# Editing a nanobody against a Lentzea I36 peptidase inhibitor

The target is a peptidase inhibitor of family I36 from Lentzea.

Target sequence: MLASRAAALVAGAVMAGSLYAAAPAVAGPVSPAAWSDCPANRFCMWTGVSGTARIIILRVGDADLGVPGPRPEVRSAYNRTAAPWCLYGRTNYMDLIAVVDPGGRENLPPDARVASVRPCP

Starting nanobody (numbered sequentially, like the target): QVQLQESGGGLVQPGGSLRLSCAASGDVSGIILAGWYRQSPGKQRELVATISSRGIPEHVYSVKGRFTISRENAKNAWYLQMNSLKPEDTGVYYCHAVFTSGRKSWGQGTQVTVSS

In silico complex, binder last:
Amino acid sequence: MLASRAAALVAGAVMAGSLYAAAPAVAGPVSPAAWSDCPANRFCMWTGVSGTARIIILRVGDADLGVPGPRPEVRSAYNRTAAPWCLYGRTNYMDLIAVVDPGGRENLPPDARVASVRPCP
Amino acid sequence: QVQLQESGGGLVQPGGSLRLSCAASGDVSGIILAGWYRQSPGKQRELVATISSRGIPEHVYSVKGRFTISRENAKNAWYLQMNSLKPEDTGVYYCHAVFTSGRKSWGQGTQVTVSS
């Protein structure tokens, strides 16, 4: 019974790599199409325009949105934090493409590719 | 209550240089991010460069190495030095500021035309 907790595996669950990969990527697979799905004090992005499709919710920056993968095709963002957030076309905060001001709701150009994001330095 | 005023735009030949200035007046306390955007004919306004209150500059890829943003906090002013100008740099350039309150402001824009 409690040996099933050997879910330690769970723990031993190194393995867990796939779990990591799945969790962030599916963090919002059933999120409703609405800007209001972004919690207070968070930076949110969506794979659809105007807050539609899959949501991605961040508290801190992410140097590579393709990890654990696959990289989302970000089409909109909502910044509910007090700081401006910078969006970059390459990993590790390279090639600035956009800034989302505090309170800002933005649709990204259709050819934008967002690989990393952070509160602007 | 805050006013941003651009200056320094004009007509230049390809390969030329211009220096844009943005002066902020009024209730200017707490600018945490300053920047420049541009709008080319028939296109949406796009980011060009930003500079934080700590003086950390960032530039979009298409202007890296040619444009340099800088900031004088004591004057509440920031600048865009534009070198090696190309016809595709033509557009209206707007300065932009974000404040600690979350408030943001835009200038009225200055025309830059790069043409032979």

All structures and changes in binding described here come from computation, not from measurement.

## The binder's CDR1 and CDR2

Problem: In design 1, what does L33→F in CDR1 do to the starting nanobody, our first reference?

Solution: It is predicted to weaken binding greatly. The binder's L33 rests against target P84 and C120, whereas the variant cannot be placed reliably. A rigid aromatic ring may be too bulky here.

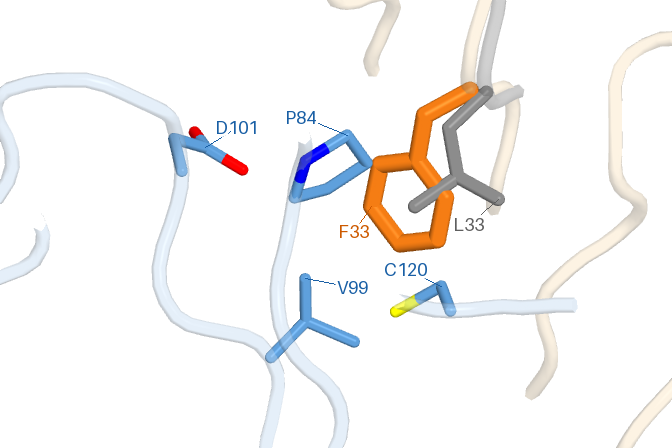
L33→F overlaid on the reference pose near target P84 and C120, with the old side chain gray, the new one orange and target residues blue. In every panel, a dashed line is a polar contact in that particular model; some don't hold up in repeat predictions, and the text doesn't count them.

Problem: How does design 2 fare with E58→M in CDR2?

Solution: This edit is expected to reduce affinity. The binder's E58 lies against target Y88 and P121, hydrogen-bonds to Y88 and forms a salt bridge with R118. Methionine keeps only the P121 contact, suggesting that a flexible hydrophobic chain substitutes poorly for an acid here.

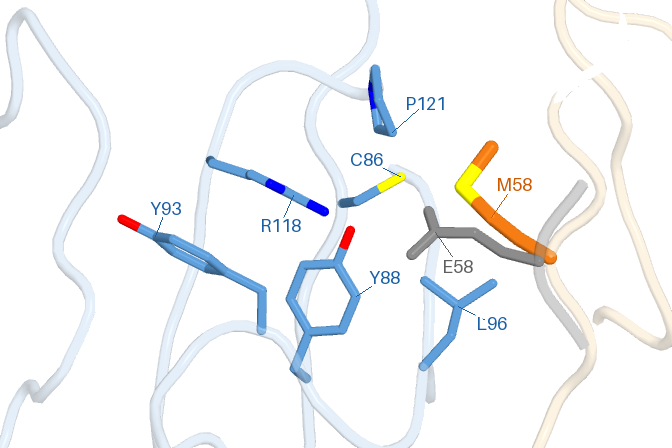
E58→M with target Y88, R118 and P121.

Problem: What follows from E58→F in design 3?

Solution: The edit is predicted to be very damaging. No dependable binding position emerges. Phenylalanine cannot reproduce glutamate's polar bonds to target Y88 and R118, and its ring may crowd the site.

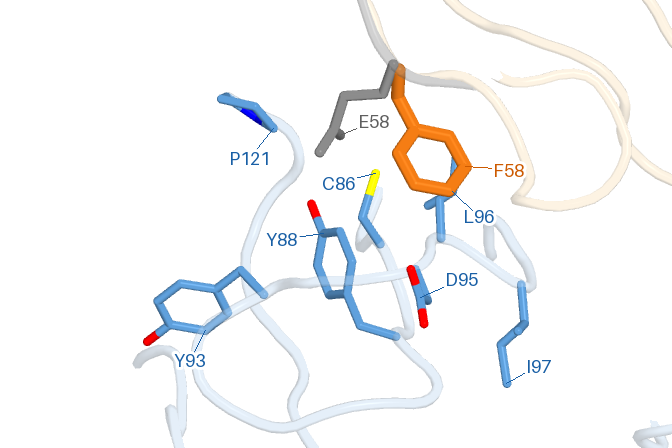
E58→F overlaid on the reference pose near target Y88, L96 and P121.

Problem: Design 4 puts an acid in CDR1 with L33→E. What happens?

Solution: It is predicted to bind far more weakly, with its orientation left uncertain. Leucine covers the nonpolar target residues P84 and C120, where a carboxylate would probably lose water without gaining a partner.

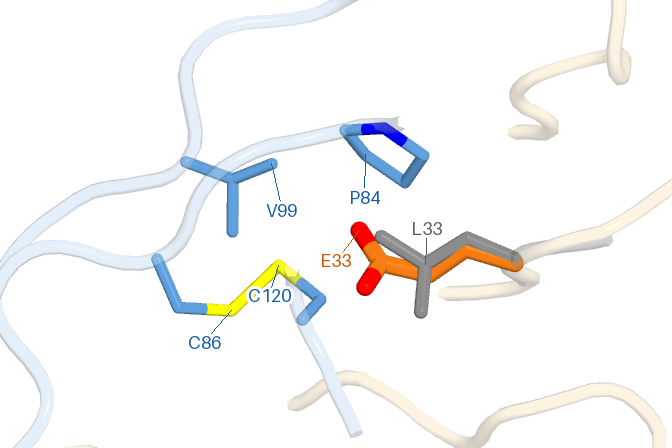
L33→E overlaid on the reference pose near target P84, V99 and C120.

Problem: What is the effect of S52→A in CDR2 of design 5?

Solution: The edit is predicted to destabilize the complex severely. The binder's S52 hydrogen-bonds to the backbone of target P121, while the alanine variant finds no convincing placement. That bond may matter in this reference, or alanine may suit the loop poorly.

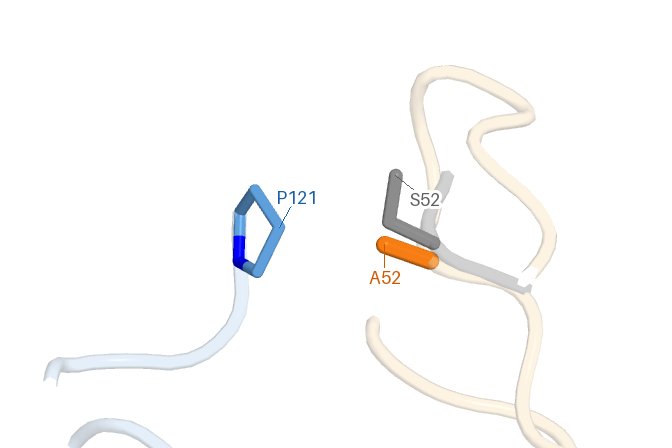
S52→A beside target P121.

Problem: Design 6 enlarges a CDR2 residue with T50→Y. How does it compare?

Solution: It is expected to reduce affinity sharply. The binder's T50 only grazes target L96 and V99, and with tyrosine the arrangement of the complex is unresolved. There may be too little room for the ring.

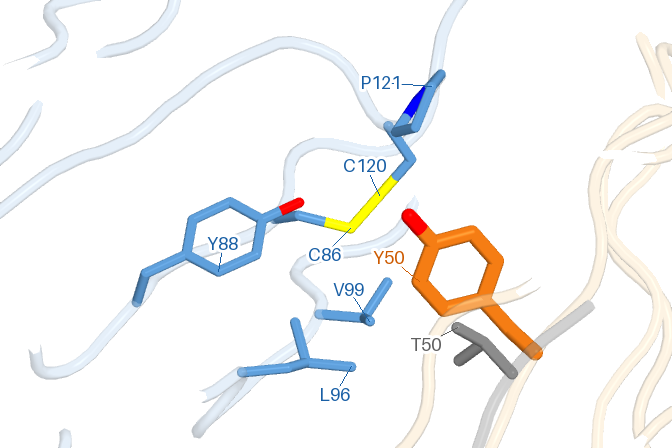
T50→Y among target Y88, L96 and V99.

## Across the binder's CDR loops

Problem: What comes of pairing I32→S in CDR1 with V98→F in CDR3 in design 7?

Solution: The pair is predicted to be highly damaging. In the reference, binder I32 meets target P84, and binder V98 meets target D101 and P102. The variant has no trustworthy pose. Lost hydrophobic cover or added bulk could be responsible, but the edits cannot be separated.

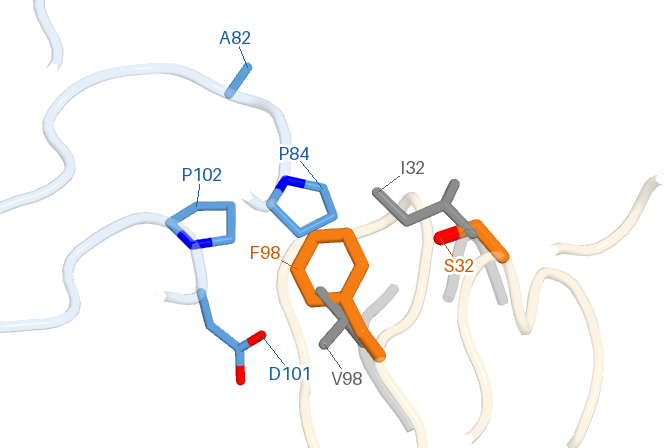
I32→S and V98→F with target P84, D101 and P102.

Problem: How does design 8 respond to T50→N and I56→L, both in CDR2?

Solution: It is predicted to bind more weakly. The nanobody adopts a different pose: its residue 50 trades light contact with target L96 and V99 for a brush with N107, and its residue 56 moves from target P121 to P110 and D111. Neither edit can be blamed alone.

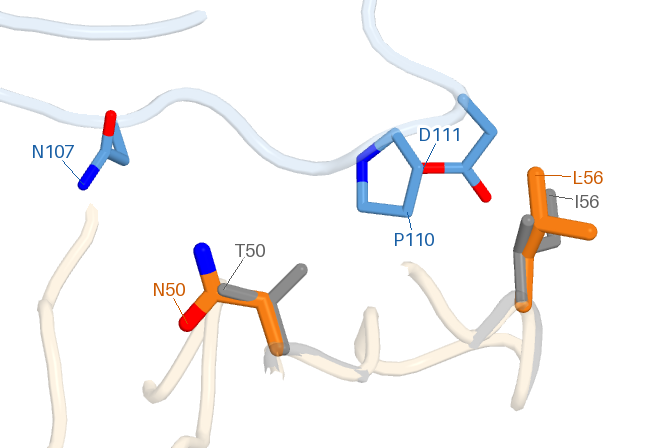
T50→N and I56→L near target N107, P110 and D111, with the old binder overlaid on the new pose.

Problem: What does E58→Y in CDR2 do in design 9?

Solution: It is predicted to weaken binding drastically, and no reliable complex emerges. Tyrosine can hydrogen-bond, as glutamate does with target Y88, but lacks the charge that pairs with R118. As with phenylalanine, aromatic bulk seems a poor fit.

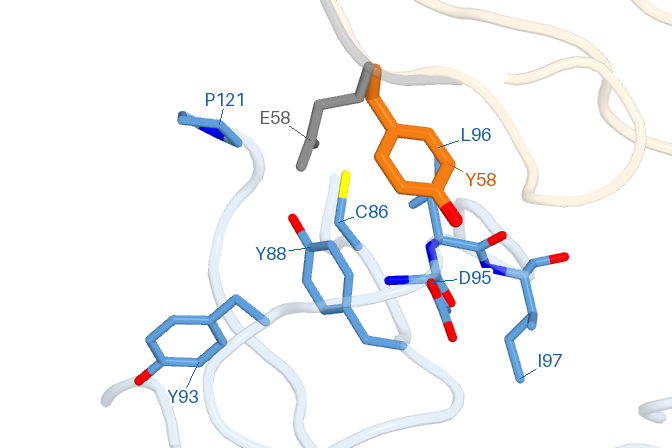
E58→Y overlaid on the reference pose near target Y88, L96 and P121.

Problem: Design 10 carries V98→L in CDR3. What is the result?

Solution: The edit is expected to reduce affinity greatly. Valine sits against target D101 and P102, whereas the leucine variant cannot be positioned with confidence. This spot may need a short, branched side chain.

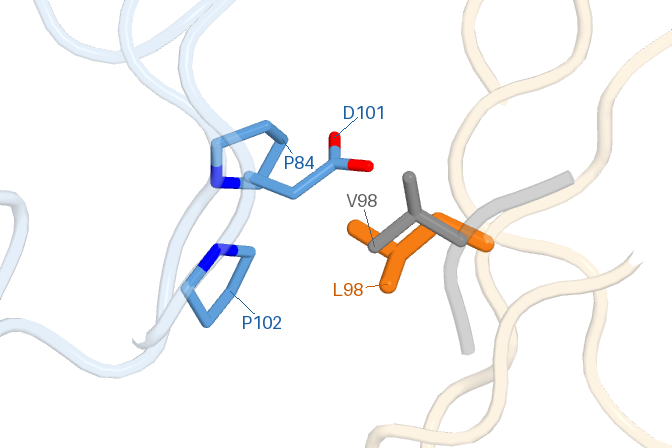
V98→L with target P84, D101 and P102.

Problem: What happens when design 11 removes a CDR2 methyl group through T50→S?

Solution: The edit is predicted to destabilize the complex severely, leaving the pose in doubt. Threonine's faint contacts with target L96 and V99 do not explain so large an effect. It may instead support the binder's own shape.

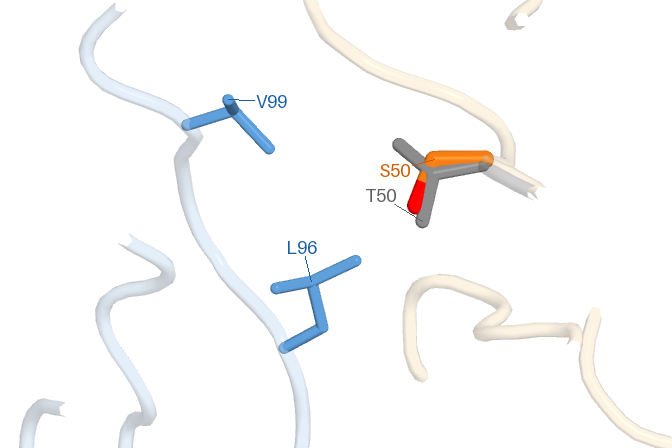
T50→S overlaid on the reference pose near target L96 and V99.

Problem: Design 12 reverses a CDR3 charge with K104→D. How does it fare?

Solution: It is predicted to bind much more weakly. The binder's K104 lies along target D101 and forms a salt bridge with it, while the variant has no settled placement. Repulsion between the two aspartates is a likely cause.

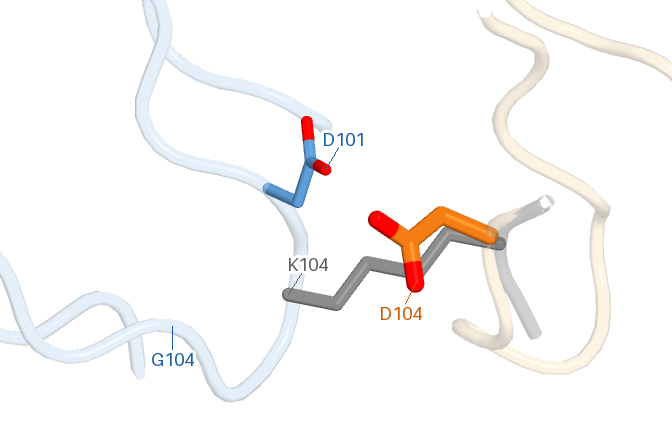
K104→D with target D101 and G104.

Problem: What does shortening a CDR2 side chain by E58→D do in design 13?

Solution: It is expected to enhance affinity, and this design becomes the reference. Aspartate gives up target Y88, R118 and P121 and rests against L96. Meanwhile, binder V98 gains target P84 and loses D101. Glutamate's polar bonds are therefore dispensable in the model. The shorter acid may let the nanobody seat better, though the contacts alone do not establish why.

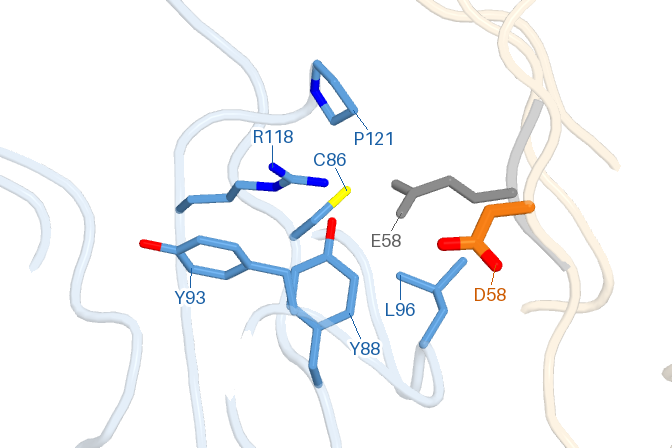
E58→D with target Y88, L96, R118 and P121.

## The binder's CDR1 and CDR3

Problem: How does L33→I in CDR1 affect design 14?

Solution: The edit is predicted to be severely damaging. In the current reference, leucine contacts target P84, V99 and C120, but its isomer yields no dependable pose. Taken with the phenylalanine and glutamate results, this suggests that shape matters here as well as hydrophobicity.

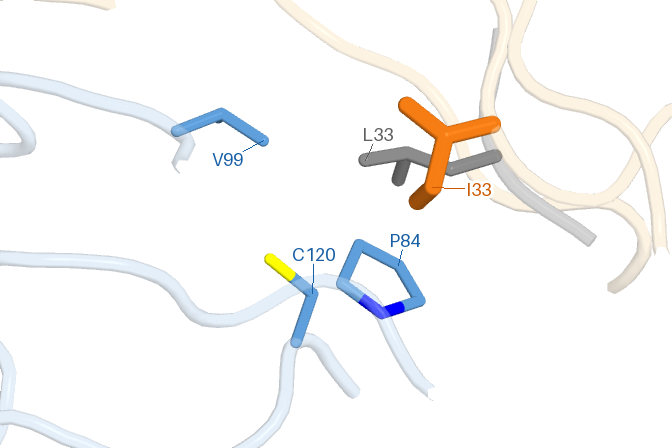
L33→I with target P84, V99 and C120.

Problem: What is the outcome of G102→Y in CDR3 of design 15?

Solution: It is predicted to weaken binding greatly. The binder's G102 just skims target A82 and P102, and the variant's placement is unclear. Tyrosine may crowd this edge or restrict a backbone shape that glycine allows.

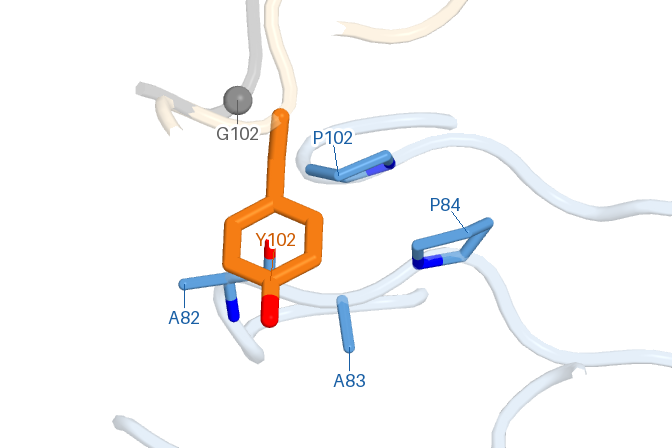
G102→Y overlaid on the reference pose near target A82, P84 and P102.

Problem: Design 16 makes a CDR3 residue nonpolar with K104→I. What follows?

Solution: The edit is predicted to strengthen binding, making this the new reference. The binder's lysine now touches target D101 without a salt bridge, and isoleucine keeps that contact. It may provide similar cover with less flexibility and no charge to desolvate.

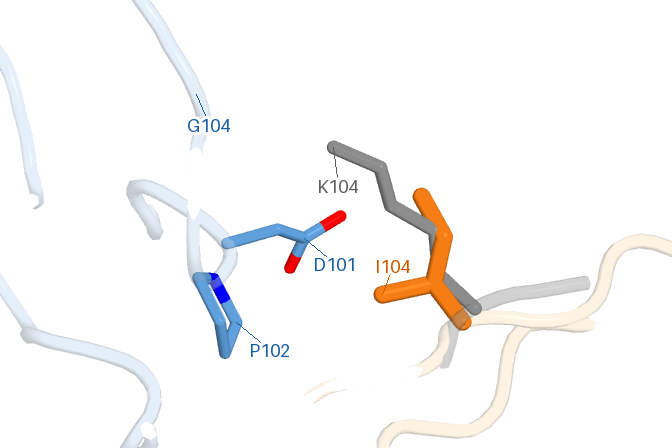
K104→I with target D101, P102 and G104.

## The binder's CDR2

Problem: What do R54→E and D58→E do together in design 17?

Solution: The pair is predicted to be tolerated, with about the same affinity, so the reference stays. Binder residue 54 has no lasting target contact in either form. Binder residue 58 exchanges target L96 for contact and a hydrogen bond with Y88. The edits could each be neutral or could offset one another.

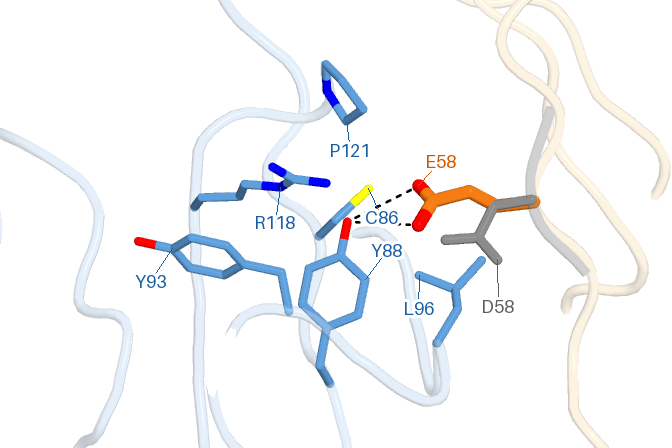
D58→E with target Y88, L96 and R118.

Problem: How does design 18 fare with S52→G and R54→K?

Solution: The combination is predicted to be advantageous and is carried into the reference. Binder S52 by now only brushes target P121, as does glycine, and binder residue 54 makes no persistent contact before or after. The contacts do not explain the gain. Glycine might relax the loop, but neither edit is tested alone.

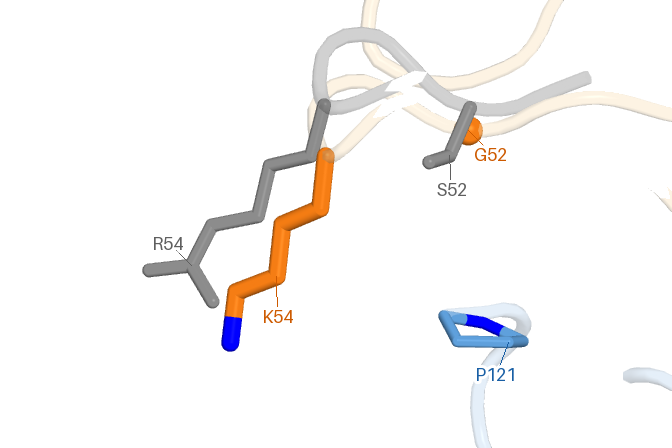
S52→G and R54→K with target P121.

Problem: What does I56→V change in design 19?

Solution: It is predicted to leave binding essentially unchanged, and the reference is kept. Neither side chain steadily touches the target, so losing one carbon probably matters little.

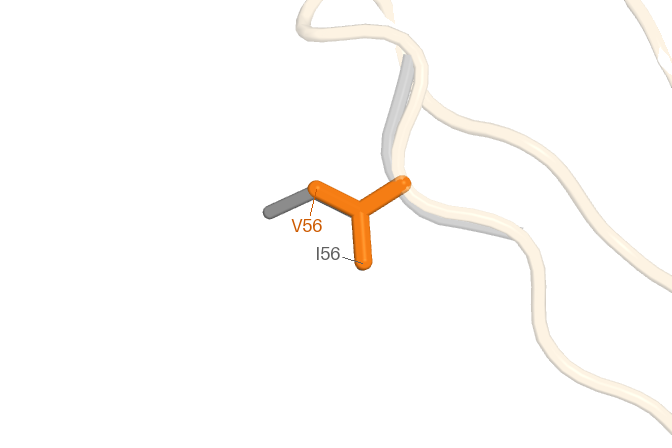
I56→V, with no target residue close enough to be drawn.

## The whole interface

The best design overall is design 18, which carries S52→G, R54→K, E58→D and K104→I. It is predicted to bind far more tightly than the starting nanobody, and its interface is modelled with confidence.

Final sequence: QVQLQESGGGLVQPGGSLRLSCAASGDVSGIILAGWYRQSPGKQRELVATIGSKGIPDHVYSVKGRFTISRENAKNAWYLQMNSLKPEDTGVYYCHAVFTSGRISWGQGTQVTVSS

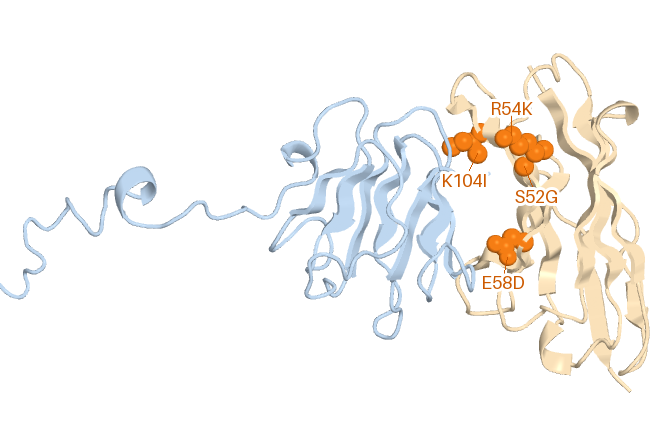
The final complex, with the target pale blue, the binder pale orange and side chains that differ from the start as orange spheres.

The predictions favor closely fitted aliphatic side chains over the target's nonpolar surface. Binder I32, L33 and V98 gather around target P84, with L33 also reaching V99 and C120, and V98 reaching P102. The binder's framework L47 covers target L96, A98 and V99, although it is never edited here.

At target D101, the modelled complex uses a hydrogen bond from binder H96, also unedited, and contact from binder I104, with no need for a salt bridge. Beside target L96, an acid is favored at binder position 58, with aspartate ahead in the direct comparison. Binder G52 and K54 are favored as a pair, while position 56 accepts isoleucine or valine.

On the binder, the predictions argue against aromatic rings at 33, 50, 58 and 102, acids at 33 and 104, and methionine at 58. They also disfavor S52→A in the starting design and even the conservative edits L33→I, T50→S and V98→L, which suggests that this target rewards exact shape more than added bulk.